A minibinder against a MurR/RpiR family transcriptional regulator

The binder covers a surface of this regulator formed by one face of a helix, the proline-containing loop that follows it, and a neighboring patch from earlier in the chain. No binding measurement enters this account: every structure and every outcome is a prediction.

Target sequence: MADILNIIHSKKAQMPKKEQFLAEYISNNIKTVIKSSIQKLSKDTGISTATIVRFCQEIGVDGFSELKLELAALQLPKEPAEYDEIDIGEDVSSIKDKMATRFKSVIDITKSGIDEKTISKLVKEINQASRILAYGVGASGLVANDLYQKFLRLGKAITYTTDFHIAATEIGNFTPNDILILISNQGMTTEISDLLEVGKSVGIKTVLLTAQPRTAIAKKADLVLLTQDIGEPKIRSGATTSMISQLFVVDVLVFAYISRCSDKVFENLKRSNKTTLIHKNKKRGK

Starting binder, 63 residues: MRRFNIKRLSPRQRERRAASIRELARDLLASGDDLPEREAIAFLYDRLFGGDINIEFFRLLAQ

Predicted complex (target, then binder):
């Protein structure tokens, strides 16, 4: 539970303008603030230490040190499931329970982290886009492929690749009405940084799905959709809960697009279903 | 929000939570503010477990 953040949000509109800015800064930079002295926070925000003290009083904490303790407490583990490991020799019944609990937890946390305004803005951009490229590697590449297939069925001009050089070549020919959608859980690879730079130089819209939204690399993107990384089981063959989070965000986006753009989407779905039915009938018509 | 029942945690879960508390306490101390490490650890422990006392877990925190 983000009790101190909830208090900040509930009181923000009633605060003076400088305190509203401070509230926004703290909410977006929690880990940095935890590591900061009051003097460093003052320097970084341009807000006096006296104003920071008044902000703390307004939200009901006794000074900046107590605010940092409350922010640090928000970083503590929240759900028991994210801490249950799978042991060697564990039976299938127990594995089912542990995986179900992890998946439910990551879905709830992912739901809470999705910014509705960002989804609405991206839906509008996708509706207007001439071309879309989806990019990701590894497990994020599987999610990029899922996004690609779903929007392809909805009639969008979309392509997909896991190859950096193909992606860079394709977006090099893009125009301002085109979109690059990048999926990267850590969002910290040189490939992601380089593709964002290429996209900026061409002037296209860049979108990043990531669990690390406040990195210098993530800040280069025009839009960031937050995914979640609640930790993977130590015994695993690849990404598990982080992939579920990414797939959930993709489906929220896809269904938000369907809901907003229903008339044109419905006609495209009817055409796609008709084409598939023709193929099926040739196989069965015998 | 539910607080964890420390008795239901596995040894690995206890160690992970102890590591999380130690890491956050170090982050708080890195600020240079005059906040004792023991106070930060006690606060985070109480927030996670609600004052439930476990001697084995306190030994993990001391590591």
């Amino acid at each position: 539970m983000a009790d101190i953040l909830n208090i900040i949000h509930s009181k923000k509109a009633q605060m003076p303008k400088k305190e509203q800015f401070l509230a926004e800064y703290i909410s977006n930079n929690i880990k940095t603030v935890i590591k900061s002295s009051i003097q460093k926070l003052s320097k970084d925000t341009g807000i006096s230490t006296a104003t920071i003290v008044r902000f703390c009083q307004e939200i009901g904490v006794d000074g900046f040190s107590e605010l940092k303790l409350e922010l640090a407490a928000l970083q503590l583990p929240k759900e028991p499931a994210e801490y249950d490991e799978i042991d060697i020799g564990e039976d299938v019944s127990s594995i089912k329970d542990k995986m179900a609990t992890r998946f439910k937890s990551v879905i709830d946390i992912t739901k809470s982290g999705i910014d509705e305004k960002t989804i609405s803005k991206l839906v509008k951009e996708i509706n207007q886009a001439s071309r879309i490229l989806a990019y990701g590697v590894g497990a994020s590449g599987l999610v990029a492929n899922d996004l690609y297939q779903k929007f392809l069925r909805l009639g969008k001009a979309i392509t997909y690749t896991t190859d950096f050089h193909i992606a860079a070549t394709e977006i090099g020919n893009f125009t301002p009405n085109d979109i690059l959608i990048l999926i990267s859980n850590q969002g910290m690879t040189t490939e992601i940084s380089d593709l964002l730079e290429v996209g900026k130089s061409v002037g296209i819209k860049t979108v990043l799905l990531t669990a690390q939204p406040r990195t210098a690399i993530a800040k280069k993107a025009d839009l960031v959709l937050l995914t979640q990384d609640i930790g993977e089981p130590k015994i695993r063959s690849g990404a598990t809960t982080s992939m579920i989070s990414q797939l959930f965000v993709v489906d929220v986006l896809v269904f938000a697009y369907i809901s907003r753009c229903s008339d044109k989407v419905f006609e495209n779905l009817k055409r796609s279903n008709k084409t598939t039915l023709i193929h099926k009938n040739k196989k069965r018509g015998k | 929000m539910r607080r964890f029942n420390i008795k239901r945690l596995s040894p690995r879960q206890r160690e992970r939570r102890a590591a999380s508390i130690r890491e956050l306490a170090r982050d708080l101390l890195a600020s240079g503010d005059d906040l004792p490490e023991r106070e930060a650890i006690a606060f985070l422990y109480d927030r996670l477990f609600g004052g439930d006392i476990n001697i084995e877990f306190f030994r993990l925190l001391a590591q």

On the target, the helical face includes Lys68, Leu69, Ala72 and Ala73, the loop begins at Leu76, and the neighboring patch runs from Ile34 to Ser37. The binder meets them with its first two helices and adjoining loops. Each step modifies the best design so far and is compared with it. Substitutions always refer to the binder.

Step 1. L28F with L35R comes out behind in the prediction. Binder Leu28, on the first helix, sits against target Ile34, Lys68, Leu69 and Ala72, while binder Leu35 reaches Leu69 from a loop. The variant cannot be placed reliably on the target. A ring may crowd the first site, or a charge may disrupt the second, but the effects cannot be separated.

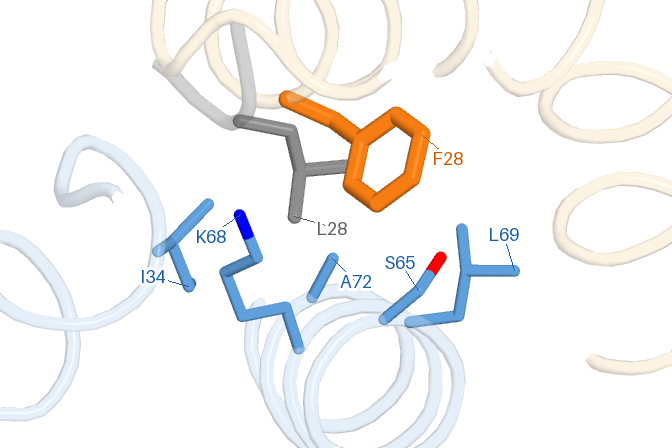
L28F beside target Ile34, Lys68, Leu69 and Ala72, with the old side chain in gray, the new one in orange and target residues in blue. Here and below, any dashes link polar atoms that lie close in one sampled model; the description keeps to bonds found in a majority of the models.

Step 2. The prediction puts F43L with L48F behind. On the binder's second helix, Phe43 rests on target Leu69 and Leu48 on target Leu76. Exchanging the side chains keeps both positions hydrophobic, yet leaves no dependable binding mode. Shape presumably matters at one or both sites.

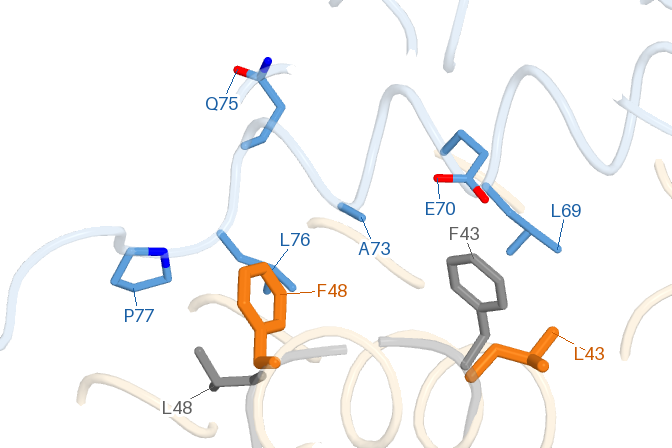
F43L and L48F near target Leu69, Glu70, Ala73 and Leu76.

Step 3. R16H comes out about level in the prediction. Arg16, on the binder's first helix, only grazes target Glu85, whereas histidine lies against target Pro77. Rings often pack well on proline, but this contact brings no evident gain, and the arginine stays.

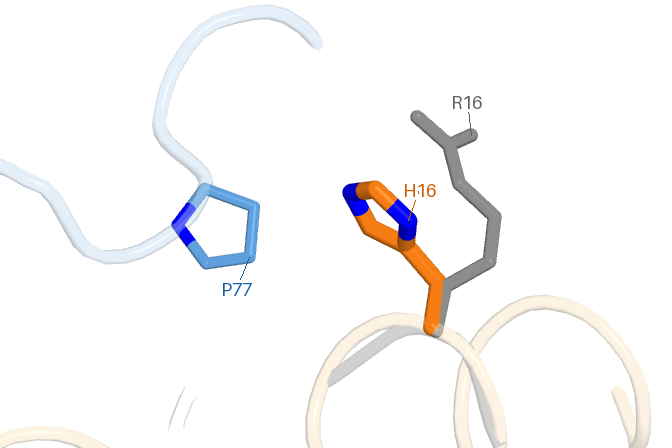
R16H with target Pro77.

Step 4. With S31E, the design falls behind in the prediction. Binder Ser31, in the loop after the first helix, nestles against target Lys35 and Ser36 and hydrogen-bonds to Lys68. Glutamate might seem a good partner for these lysines, but the variant has no well-defined position on the target. The longer side chain may simply lack room.

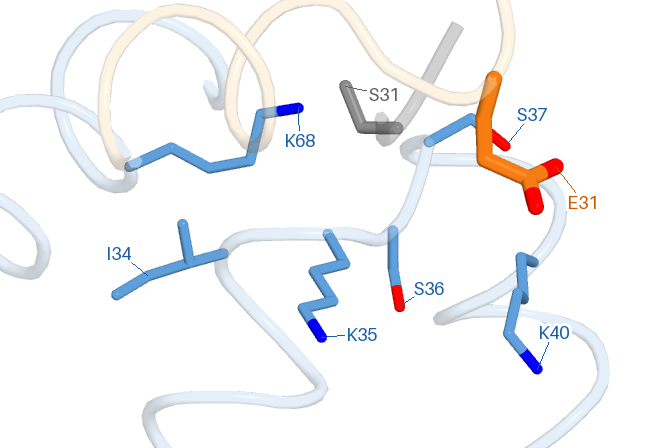
S31E among target Lys35, Ser36, Ser37 and Lys68.

Step 5. L44F also comes out behind in the prediction. Leu44, on the binder's second helix, covers target Ala72, Ala73 and Leu76, and with phenylalanine the model finds no convincing complex. Alanines let a partner helix approach closely, so a large, rigid ring could be hard to accommodate.

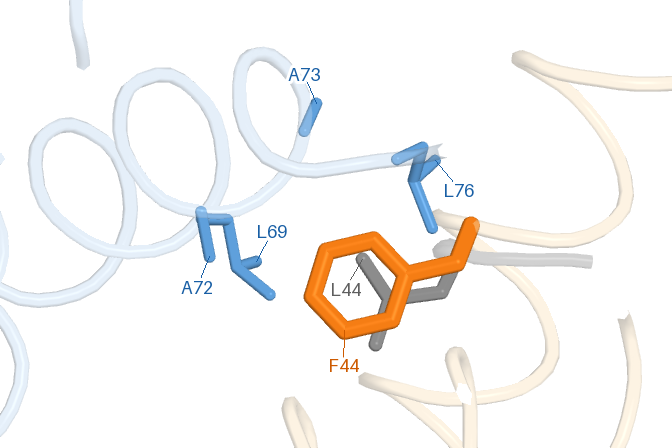
L44F facing target Leu69, Ala72, Ala73 and Leu76.

Step 6. A30R leaves the design behind in the prediction. Binder Ala30, at the end of the first helix, just brushes target Lys35, and the arginine variant's placement is uncertain. So light a contact explains little, though repulsion between arginine and lysine is a possibility.

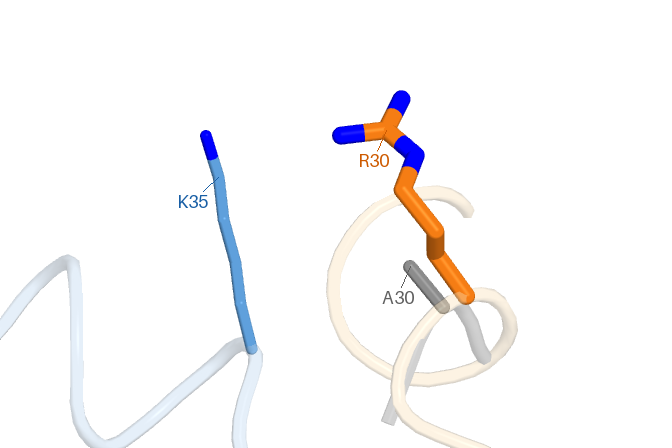
A30R next to target Lys35.

Step 7. Together, S20F and L28Y come out behind in the prediction. On the binder's first helix, Ser20 hardly reaches target Pro77, while Leu28 lies between target Ile34 and the helical face. No trustworthy arrangement emerges with the two rings. Crowding at position 28 would agree with step 1, but Phe20 could also be responsible.

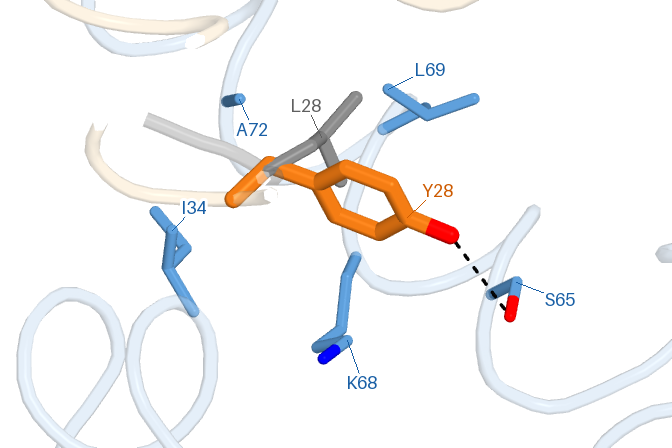
L28Y with target Ile34, Lys68, Leu69 and Ala72.

Step 8. The prediction places M1Y with L28W behind. Binder Met1, at the tip of the chain, has no persistent target contact, so suspicion falls more on replacing the well-packed Leu28. Again the complex is poorly defined. Phenylalanine, tyrosine and tryptophan at position 28 all accompany setbacks, suggesting limited space, although none is tested alone. The starting design remains the best so far.

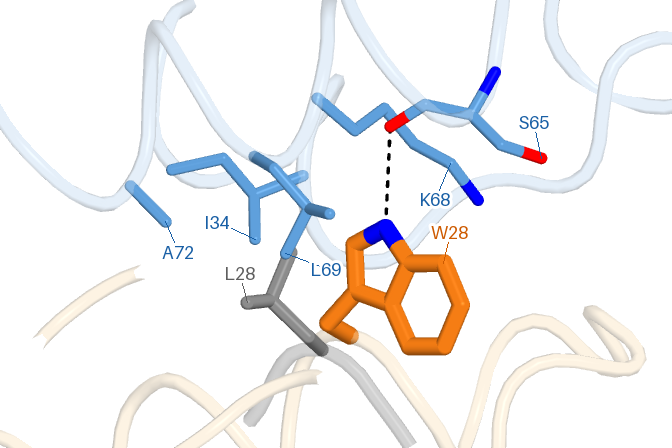
L28W with target Ile34, Lys68, Leu69 and Ala72.

Step 9. R16Y finishes roughly even in the prediction. Like histidine, tyrosine trades binder Arg16's faint contact with target Glu85 for packing against target Pro77, and here the binder also shifts on the target. Neither ring offers a net advantage at this position, so Arg16 is retained.

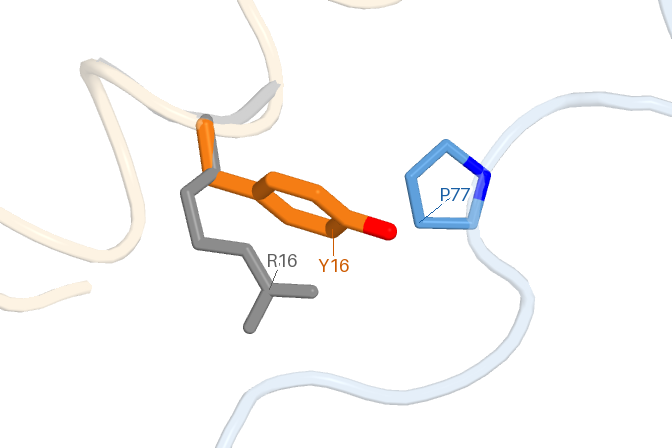
R16Y with target Pro77.

Step 10. Q13M drops behind in the prediction. Gln13, early in the binder's first helix, lies against target Asp84 and hydrogen-bonds to it. Methionine is of similar size but cannot donate that bond, which may be why the variant does not settle into a credible complex.

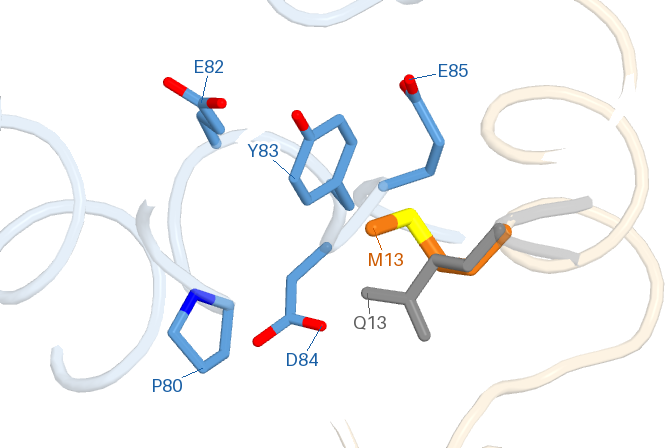
Q13M near target Pro80, Tyr83 and Asp84.

Step 11. R17Y comes out ahead in the prediction and is carried forward. Arg17, on the binder's first helix, only skims target Pro77, Glu79 and Pro80. Tyrosine packs against both prolines and hydrogen-bonds to the backbone of Glu79. A flat ring with a polar tip seems well matched to this loop, which offers nonpolar proline surfaces beside exposed backbone. The gain comes even though binder Gln13 stops packing against target Asp84.

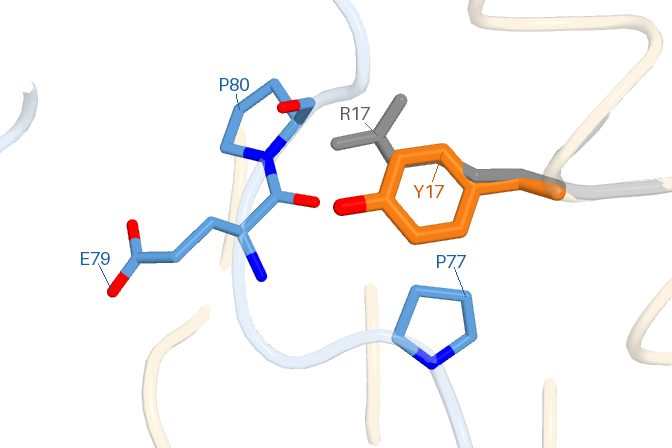
R17Y with target Pro77, Glu79 and Pro80.

Step 12. Added to the Tyr17 design, L28V moves ahead in the prediction and is kept. Binder Leu28 at this stage touches target Ile34, Lys68 and Ala72. Valine packs against Lys68 and Leu69 and makes a backbone hydrogen bond with Lys68. Elsewhere, binder Leu9 meets target Pro80, binder Arg16 meets target Tyr83, and binder Asp33 hydrogen-bonds to target Ser65. The shorter side chain probably lets the binder seat better, consistent with the setbacks involving large rings here.

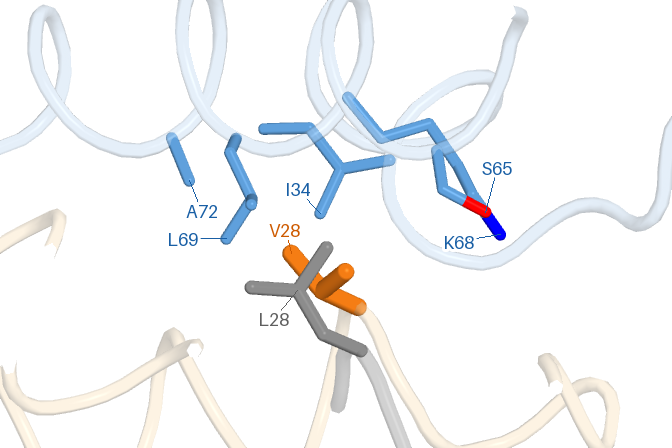
L28V among target Ile34, Ser65, Lys68, Leu69 and Ala72.

Step 13. S20L with L48R pulls ahead in the prediction, and both join the best design so far. Binder Ser20, which by now hydrogen-bonds to target Tyr83, gives way to a leucine lying on target Leu76 and Pro77. Arg48 preserves the old leucine's contact with target Leu76, adds packing against Lys78, and hydrogen-bonds to the backbone of Leu76 and Pro77. Arginine can offer both a nonpolar stem and donors for backbone carbonyls, unlike the phenylalanine of step 2. Either substitution may account for the gain. Binder Met1, Phe4 and Arg16 meanwhile lose their packing on target Ala73, Lys78 and Tyr83, respectively.

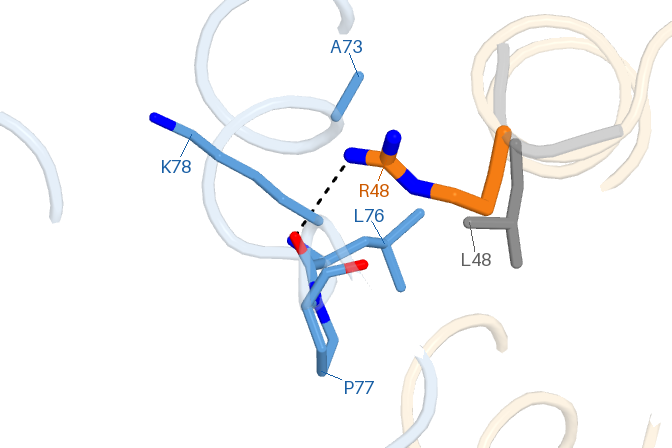
L48R with target Ala73, Leu76, Pro77 and Lys78.

Step 14. R16H, in this new background, comes out neither clearly ahead nor behind in the prediction. Binder Arg16 now lightly touches target Ala81 and Asp84, and histidine holds no lasting contact at all. The position appears to contribute little, and the substitution is not kept.

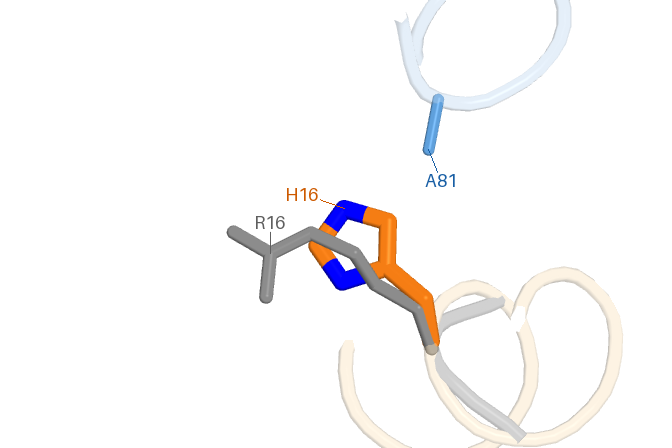
R16H near target Ala81.

Step 15. F4L with S31G comes out ahead in the prediction, and both are kept. In the binder's opening loop, Phe4 lies against target Glu79 and Pro80, while leucine lies against Lys78 and Pro80. Binder Ser31 packs against target Ser36 and Ser37 and hydrogen-bonds to Lys68 and the Ser36 backbone, whereas glycine only grazes this patch. Binder Phe43 also loses contact with target Glu66. These changes do not explain the gain. Glycine might ease a tight turn, in keeping with the result for glutamate, but its effect cannot be separated from that of Leu4.

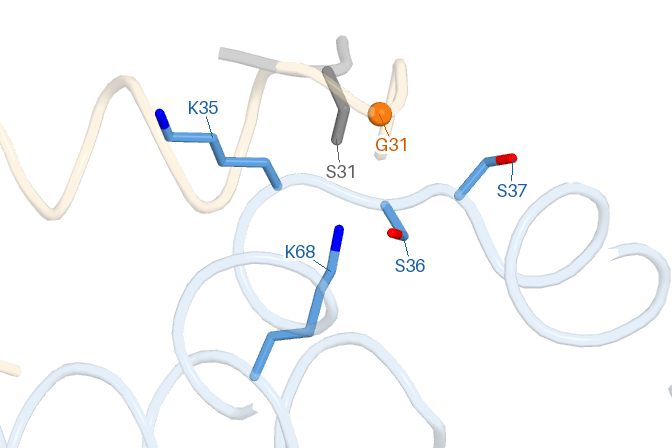
S31G beside target Lys35, Ser36, Ser37 and Lys68.

The design from step 15 is the best overall. It carries F4L, R17Y, S20L, L28V, S31G and L48R, comes out far ahead of the start in the prediction, and has a confidently modelled interface.

Final binder: MRRLNIKRLSPRQRERYAALIRELARDVLAGGDDLPEREAIAFLYDRRFGGDINIEFFRLLAQ

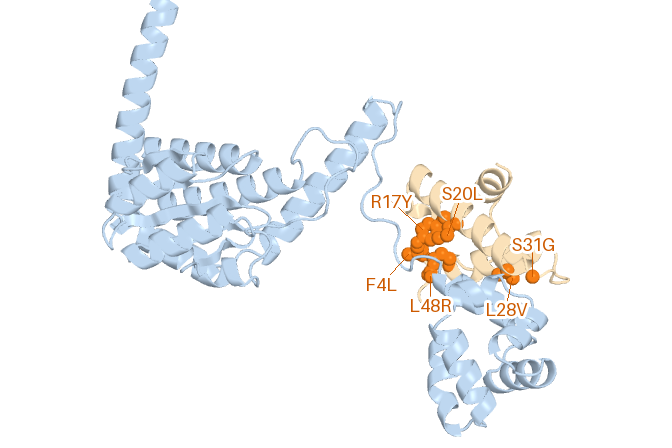
The final complex, with the target in pale blue, the binder in pale orange and side chains that differ from the start as orange spheres.

On the target's helical face, the predictions favor close hydrophobic packing. Binder Val28 meets Lys68 and Leu69, binder Leu35 and Phe43 share Leu69, and binder Leu24 and Leu44 cover Ala72 and its neighbors. Complementary charges border this core, with binder Asp33 paired to target Lys68 and binder Arg47 to target Glu70.

Along the target's loop, they favor side chains that combine packing with hydrogen bonds to the backbone. Binder Tyr17 against Pro77 and Pro80 is the clearest case. Binder Arg48 plays a similar role, and binder Leu4 and Leu20 add nonpolar cover, though these three arrive only in paired substitutions. Position 16 looks tolerant, even though its arginine ends up in a salt bridge with target Asp84.

The predictions favor keeping glutamine at binder position 13 and small residues at 28, 30 and 31. They argue against methionine at 13, arginine at 30, glutamate at 31, phenylalanine at 44 and, less directly, aromatic rings at 28.